# Minibinder substitutions against a DUF985 domain-containing protein

A tyrosine set between two glutamates was the most distinctive residue of the modelled site on this target, a DUF985 domain-containing protein from Gammaproteobacteria. The binder was a 63-residue minibinder with two helices. Nothing here rests on measurement; every structure and outcome was predicted.

Target sequence: MNKQQLIEKLSLEPHIEGGYFARTYRSELKTGISSDAKPRCLLSSIFYMLTDDSPIGHLHKNKSDIIHYFHGGSPLSYFIIHPDGNLEMKVLGSDLDKGQQLQLIVRGGCWKATELETGEFGLISEAVSPGFEYEDMELAEQRTIKNQFPHLWGRISKYVR

Starting binder: NEEDDPNYIGGVSVEEFREDFKKQFFANYGEESDPEELEKEFEKEFEKYVEKYRKRKEELAKQ

Predicted structure:
């Protein structure tokens, strides 16, 4: 199955971060409430696909924890910046002998970018808990990243939109 | 430059960002509510997001 068939069969749409996505689930169950907060959806999920025509999931940060699951195609490189400034690099994919992971977690508060370095596509799912809300997400900007992580700029600038 | 331009968010025009925000908002809530009420909720949430974004930009500019 190629990228065009996947886009059609999974009803994928372009994503503002890069790549393609479709929401697959949003829980009707809600979190408990603090005195000042609205209940949050417990869980949401998407399909997400990077392609040769859209190979970069640009650097962004979320408040929720996100588990990423590899489904098929080519492996995806992950660039994860922790709040202390440590850069973690991982590969989501099926070649366990090469140290690729079928599943990985990006904890809330980390910046993350992804890249399809080779191949036509890499297809994954993301499970987000508490469920995704736009108010939790921040797209990276050059000034923000240069100021906060100047030691990483040369390595990650291509992933800042 | 684009980072100081109020018409851009994260290197993307506010107009393009608004379209994506709306698409995802309606994907999240589109079956739960009356369309007119949902549109009003979207406008409120988008305005709140943009205001929060611009305040954060102002704070960073002081550093």
């Amino acid at each position: 199955m190629n990228k065009q068939q996947l886009i059609e069969k999974l009803s994928l749409e372009p994503h503002i971060e890069g790549g393609y996505f479709a929401r697959t689930y949003r829980s009707e169950l809600k979190t408990g409430i603090s005195s000042d907060a609205k209940p949050r959806c417990l869980l949401s999920s998407i399909f997400y696909m990077l392609t040769d025509d859209s190979p970069i999931g640009h650097l962004h940060k979320n408040k929720s924890d996100i588990i990423h699951y590899f489904h098929g195609g080519s492996p995806l490189s992950y660039f994860i910046i922790h709040p202390d400034g440590n850069l973690e690099m991982k590969v989501l994919g099926s070649d366990l002998d090469k140290g690729q992971q079928l599943q990985l977690i990006v904890r809330g508060g980390c910046w993350k970018a992804t890249e399809l370095e080779t191949g036509e596509f890499g297809l994954i799912s993301e499970a987000v808990s508490p469920g995704f809300e736009y108010e939790d997400m921040e797209l990276a900007e050059q000034r923000t990243i240069k100021n906060q992580f100047p030691h990483l700029w040369g390595r990650i600038s291509k992933y800042v939109r | 430059n684009e980072e100081d331009d109020p018409n851009y968010i994260g290197g993307v025009s506010v107009e393009e960002f608004r379209e994506d925000f709306k698409k995802q908002f309606f994907a999240n809530y589109g079956e739960e509510s009356d369309p007119e009420e949902l549109e009003k909720e979207f406008e409120k949430e988008f305005e709140k997001y943009v205001e929060k974004y611009r305040k954060r930009k102002e704070e960073l500019a002081k550093q």

Each design was built on the best binder so far, called the template, and compared with it.

Design 1. Binder Glu3, in the N-terminal loop, was changed to Lys, and Tyr29, in helix 1, to Ala. The starting binder could not be placed reliably on the target, so neither residue had known contacts. One would expect this variant to bind more weakly than the template. Its placement was also uncertain, and the two effects could not be separated.

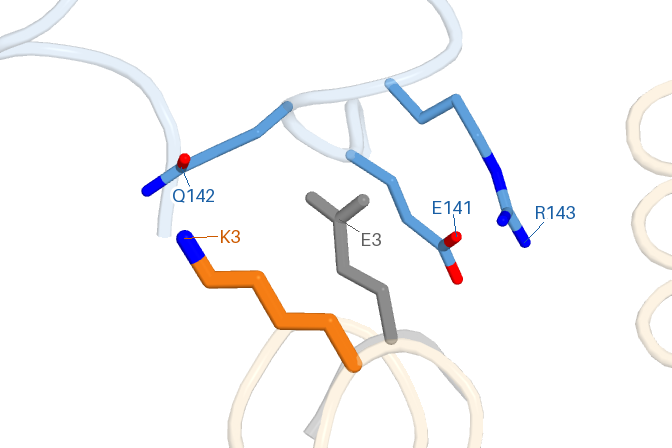
Glu3 to Lys, with the old side chain gray, the new one orange, and target Glu141, Gln142 and Arg143 blue. Throughout, dashed lines are the polar contacts of just the one model drawn; only those that persist from model to model count as bonds in the text.

Design 2. Binder Phe21 to Ser replaced a helix 1 ring, whose partners were unknown, with a small polar group. With Ser included, the binder was predicted to underperform the template. No dependable pose emerged to explain why.

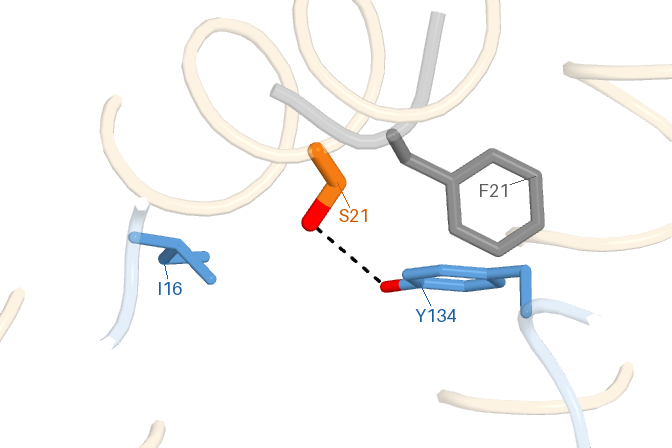
Binder Phe21 to Ser, with target Ile16 and Tyr134.

Design 3. Binder Glu3 to Tyr was paired with Lys52 to Ser in helix 2, again without known starting contacts. The pair was annotated as making predicted binding worse. The complex remained ill defined, leaving the cause open.

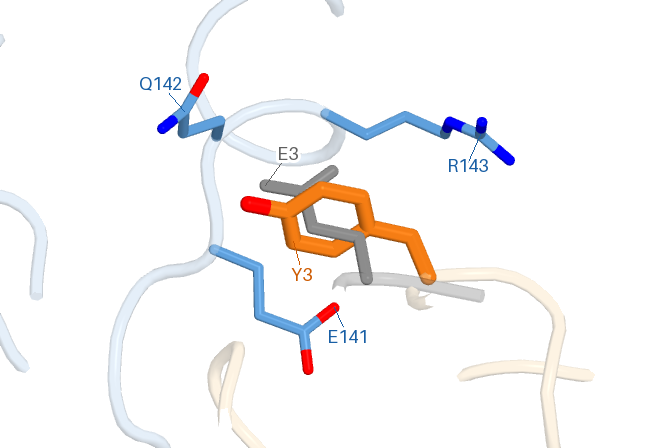
Glu3 to Tyr, with target Glu141, Gln142 and Arg143.

Design 4. Binder Phe17 to Trp and Asp20 to Arg enlarged two helix 1 residues with no established partners. In short, binding was likely worse. The model gave no trustworthy contacts for either the larger ring or the reversed charge.

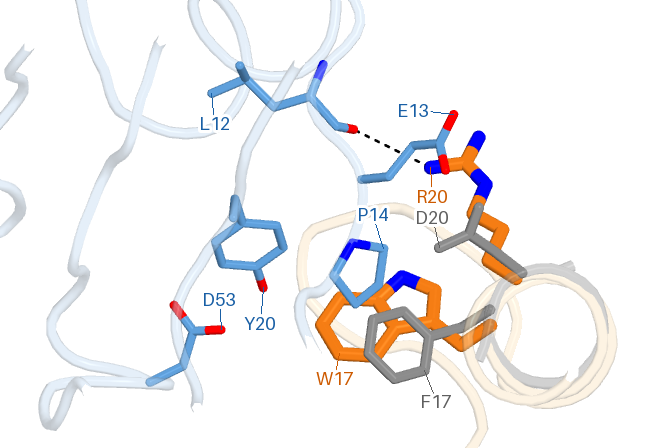
Phe17 to Trp and Asp20 to Arg, with the old binder laid onto the new pose beside target Leu12, Glu13, Pro14, Tyr20 and Asp53.

Design 5. Binder Asp20 to Arg was made alone, on the same unplaced template. The computed interaction suffered. Arg was therefore unfavorable even without Trp17, although no reliable structure showed why.

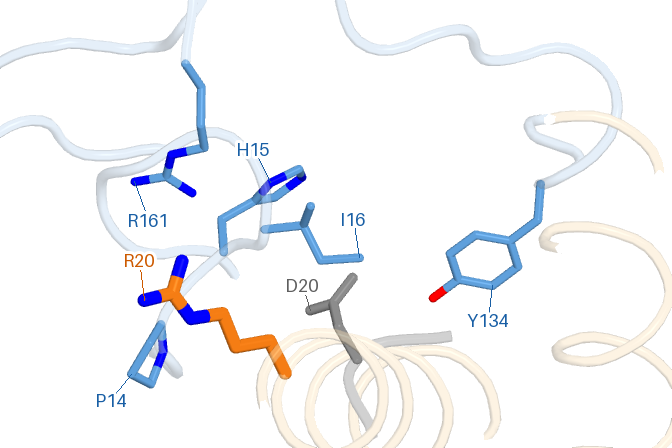
Asp20 to Arg, with target Pro14, His15, Ile16, Tyr134 and Arg161.

Design 6. Binder Lys57 to Arg kept the positive charge at a helix 2 position whose contacts were undefined. One would expect this variant to bind far more tightly than the template. A confident pose appeared, with Arg57 forming a salt bridge to target Glu141. Arginine's flat guanidinium group can offer paired hydrogen bonds to a carboxylate, which may explain its advantage over lysine. This design became the template.

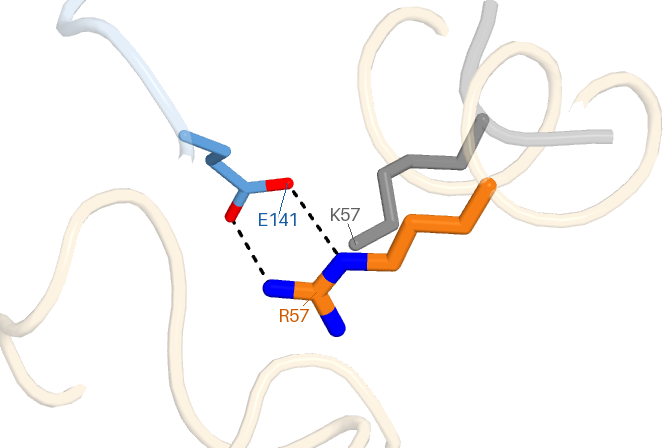
Lys57 to Arg, with target Glu141.

Design 7. Binder Phe17 to Arg came with Phe21 to Ile. Phe17 had rested against target Ile16, Tyr134, Met137 and Leu139, and binder Phe21 against Tyr134. As long as both substitutions were present, the binder was predicted to trail the template. Ile21 still met Tyr134, but Arg17 kept only Ile16 and Leu139. A charge in this hydrophobic patch was plausibly costly, though its effect was not isolated.

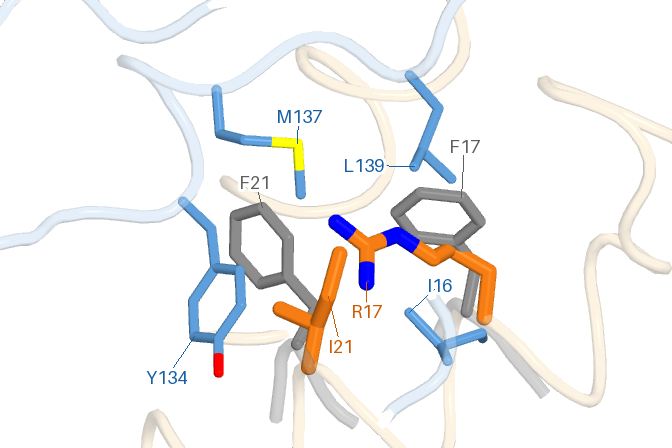
Binder Phe17 to Arg and Phe21 to Ile, with target Ile16, Tyr134, Met137 and Leu139.

Design 8. Binder Phe21 to Leu removed a ring that lay against target Tyr134. Predicted binding was annotated as about the same. Leu21 kept that contact, and binder Phe25 and Phe42 reached Tyr134 as Phe17 and Asp20 left it. The packing apparently could rearrange without an aromatic residue at position 21. The template was retained.

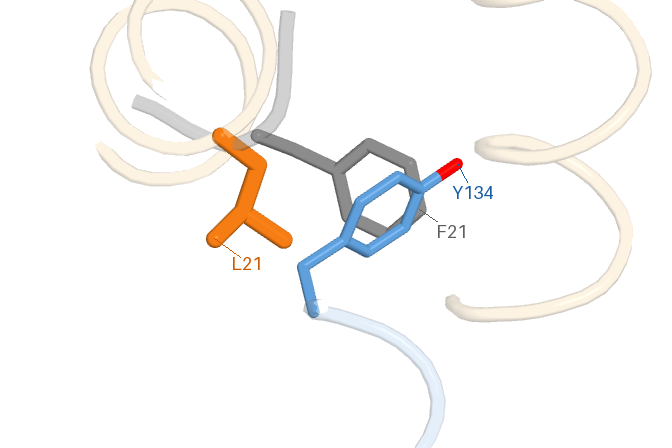
Binder Phe21 to Leu, with target Tyr134.

Design 9. Binder Gln24 to Ile, in helix 1, was combined with Tyr53 to Val, in helix 2. Gln24 had touched target Phe132 and Tyr134, while Tyr53 had lain against target Glu138 and Glu141 and hydrogen-bonded to the Leu139 backbone. The short version was that binding was likely far worse. Ile24 met target His15, Ile16, Phe21 and Tyr134, while Val53 only grazed Glu141. Valine lacks tyrosine's reach and hydroxyl, a possible cause that this pair alone could not establish.

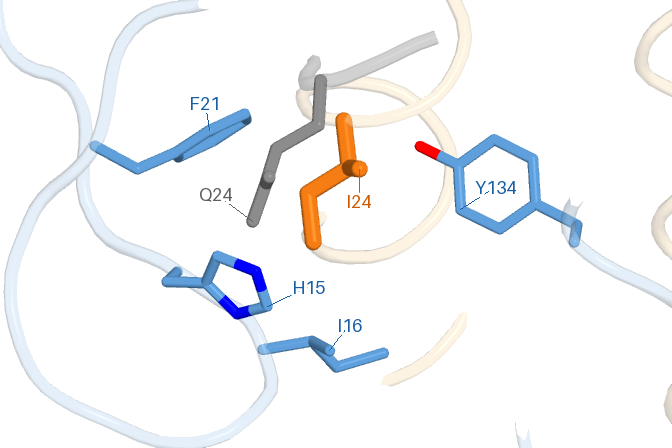
Gln24 to Ile, with the old binder laid onto the new pose beside target His15, Ile16, Phe21 and Tyr134.

Design 10. Binder Glu32 to Arg reversed a helix 1 charge that had formed a salt bridge with target Lys30. The modelled interaction was essentially unaffected. Arg32 found no lasting partner on the target, suggesting that the bridge had contributed little. The substitution was not kept.

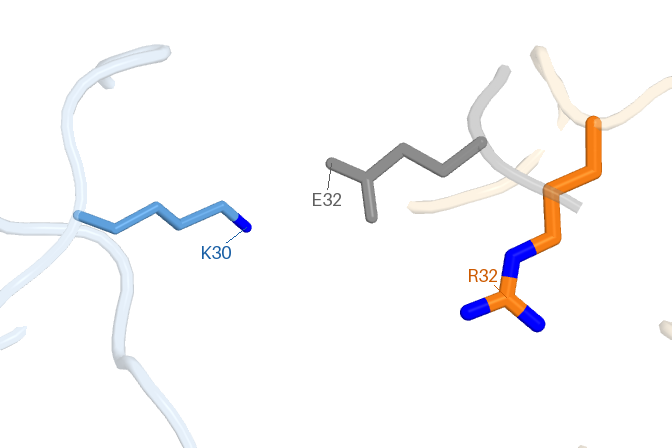
Glu32 to Arg, with target Lys30.

Design 11. Binder Gln24 to Ile was made alone, where Gln had touched target Phe132 and Tyr134. One would expect this variant to bind about as tightly as the template, which stayed unchanged. Ile24 kept both contacts and added target Phe21. This tolerance suggested that the large loss in design 9 came from Tyr53 to Val, alone or through the combination.

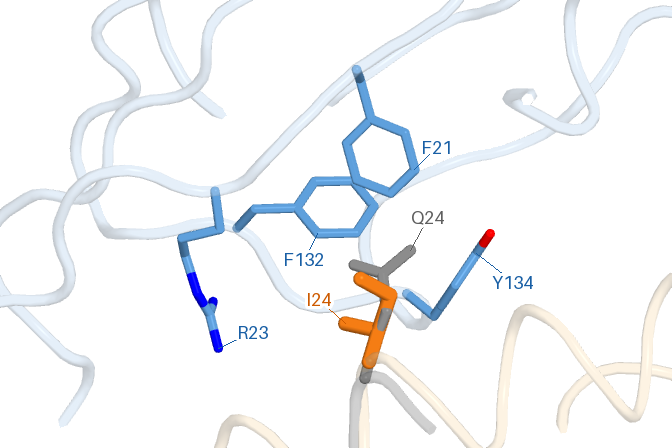
Gln24 to Ile, with target Phe21, Arg23, Phe132 and Tyr134.

Design 12. Binder Tyr8 to Trp enlarged a loop residue that only brushed target Glu141. With Trp included, the binder was predicted to track the template closely. Trp8 made similarly marginal contact, so the extra ring surface probably went unused. Tyr8 was retained.

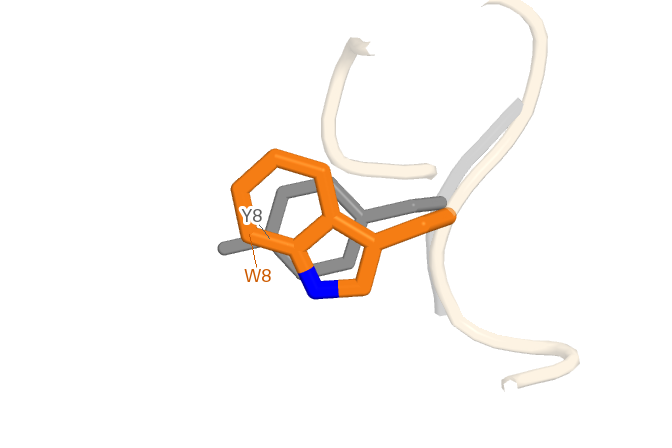
Tyr8 to Trp, with no target residue near enough to be drawn.

Design 13. Binder Glu32 to Tyr replaced the partner of target Lys30 with an aromatic residue. The annotation was worse predicted binding. Tyr32 had no steady target contact, binder Asn28 lost its hydrogen bond to target Arg23, and binder Tyr29 stopped packing against target Glu133. Since Arg32 had given up the salt bridge harmlessly, these neighboring losses were the likelier cause.

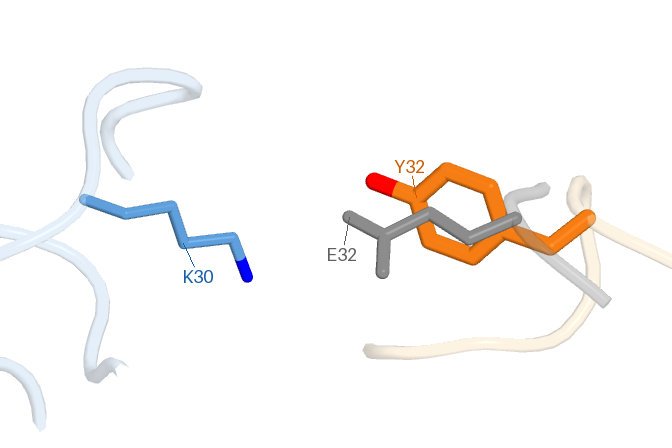
Glu32 to Tyr, with target Lys30.

Design 14. Binder Leu60 to Tyr altered a residue late in helix 2 that had nestled against target Arg143 and Asn147. In brief, far worse binding was predicted. Tyr60 kept Asn147 but traded Arg143 for Thr144, and distant helix 1 contacts changed too. The long, rigid ring may have disturbed how the binder sat against this target helix.

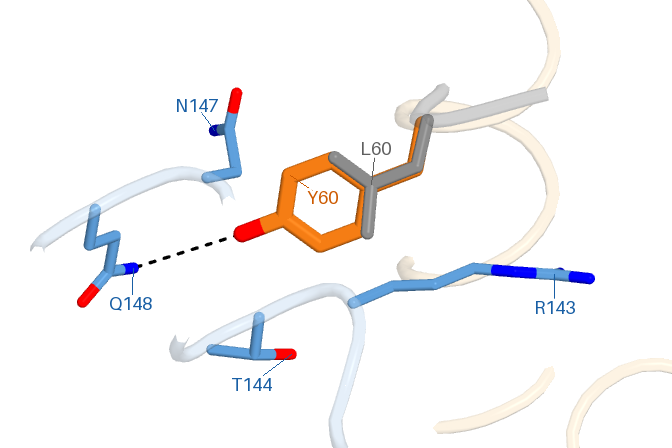
Leu60 to Tyr, with target Arg143, Thr144, Asn147 and Gln148.

Design 15. Binder Val12 to Asp put a charge on a loop residue that had contacted target Ile16 and Arg161. The computed interaction suffered greatly. Asp12 formed a salt bridge with Arg161, but the pose shifted. Binder residues 12 and 17 both left Ile16, and Gly10 lost its backbone hydrogen bond to target Glu141. The new ion pair apparently could not make up for the lost packing.

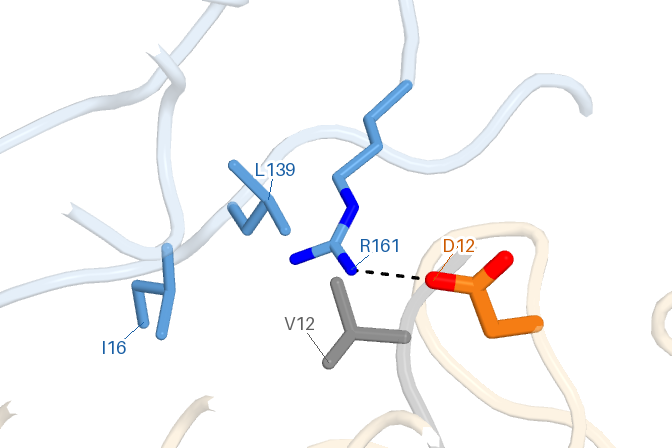
Val12 to Asp, with target Ile16, Leu139 and Arg161.

Design 16. Binder Arg57 to Tyr exchanged the salt-bridge partner of target Glu141 for a neutral ring. One would expect this variant to bind far more weakly than the template. The binder could no longer be placed with confidence. Together with the Lys result, this suggested that the position needed both arginine's charge and its shape.

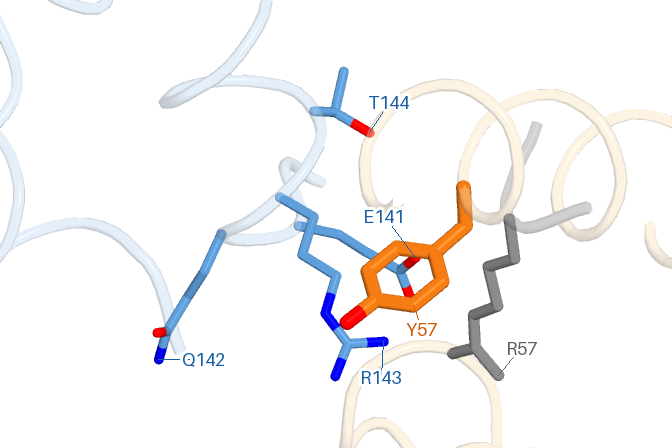
Arg57 to Tyr, with the variant laid onto the earlier design's pose beside target Glu141, Gln142, Arg143 and Thr144.

Design 17. Binder Phe17 to Leu and Phe21 to Ala removed two helix 1 rings. Both had touched target Tyr134, and Phe17 had also met Ile16, Met137 and Leu139. With both substitutions included, the design was predicted to outbind the template. Leu17 and Ala21 each touched only Tyr134, and binder Tyr29 lost its hold on target Glu133, so the contacts did not explain the gain. Smaller side chains may have eased crowding, but neither substitution could be credited alone. This design became the template.

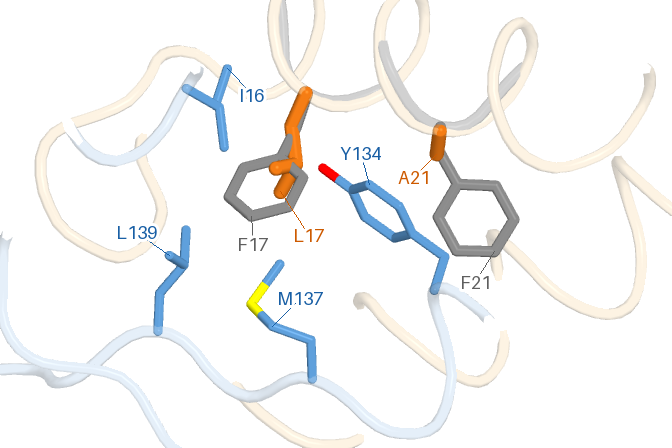
Binder Phe17 to Leu and Phe21 to Ala, with target Ile16, Tyr134, Met137 and Leu139.

Design 18. Binder Asp20 to Trp replaced a residue that had touched target Ile16 and Tyr134 and hydrogen-bonded to the latter. The predicted interaction benefited. Trp20 spread across target His15, Ile16, Phe132 and Met137. Binder Phe25 reached Tyr134 as Leu17 and Gln24 left it, and Tyr29 regained target Glu133. The broad indole probably suited this largely nonpolar surface better than charged Asp or Arg did. The substitution was carried forward.

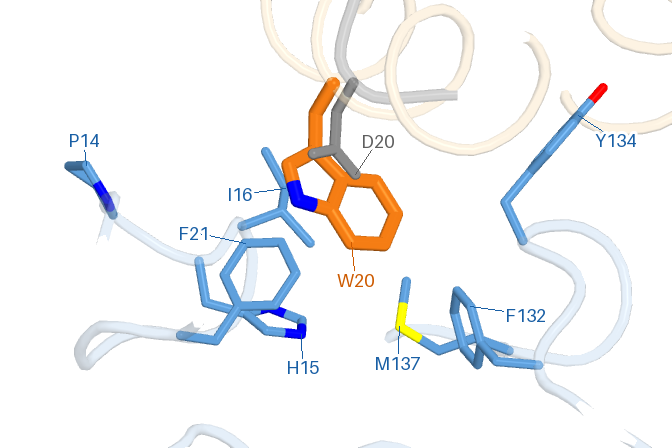
Asp20 to Trp, with target Pro14, His15, Ile16, Phe21, Phe132, Tyr134 and Met137.

Design 18 was the best overall, combining binder Phe17 to Leu, Asp20 to Trp, Phe21 to Ala and Lys57 to Arg. Its interface was modelled confidently, and it was predicted to bind far better than the starting binder.

Final binder: NEEDDPNYIGGVSVEELREWAKKQFFANYGEESDPEELEKEFEKEFEKYVEKYRKRREELAKQ

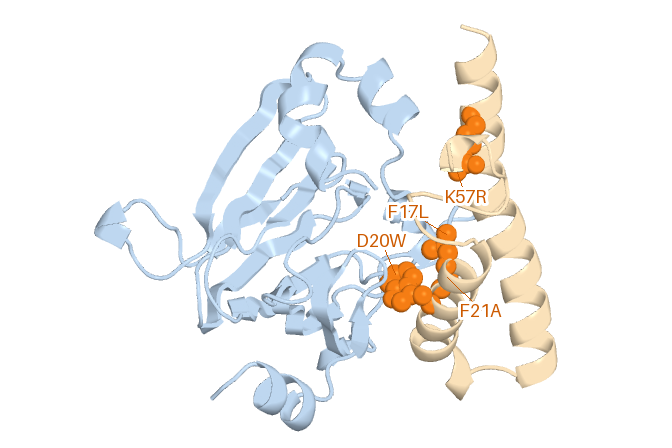
The final complex, with the target pale blue, the binder pale orange, and side chains that differ from the start as orange spheres.

On binder helix 2, the predictions favored Arg57 opposite target Glu141, Leu60 against target Arg143 and Asn147, and probably Tyr53 reaching the backbone of target Leu139. Around target Ile16, they favored hydrophobic cover from binder Val12 and Trp20. Target Tyr134 was surrounded by binder Ala21, Phe25, Phe42, Phe46 and Tyr49, and the smaller Leu17 and Ala21 were preferred as a pair over two phenylalanines. Binder Asn28 and Tyr29 supplied hydrogen bonds around target Arg23, Arg26 and Glu133, although neither was varied alone.

The predictions disfavored Asp at binder position 12, Arg at 20, Ser at 21, Lys at 57, and Tyr at 32, 57 or 60. Trp8, Ile24 and Arg32 each made little difference. Overall, they favored one well-placed arginine and nonpolar side chains sized to their surroundings, with charge kept off the target's hydrophobic patch.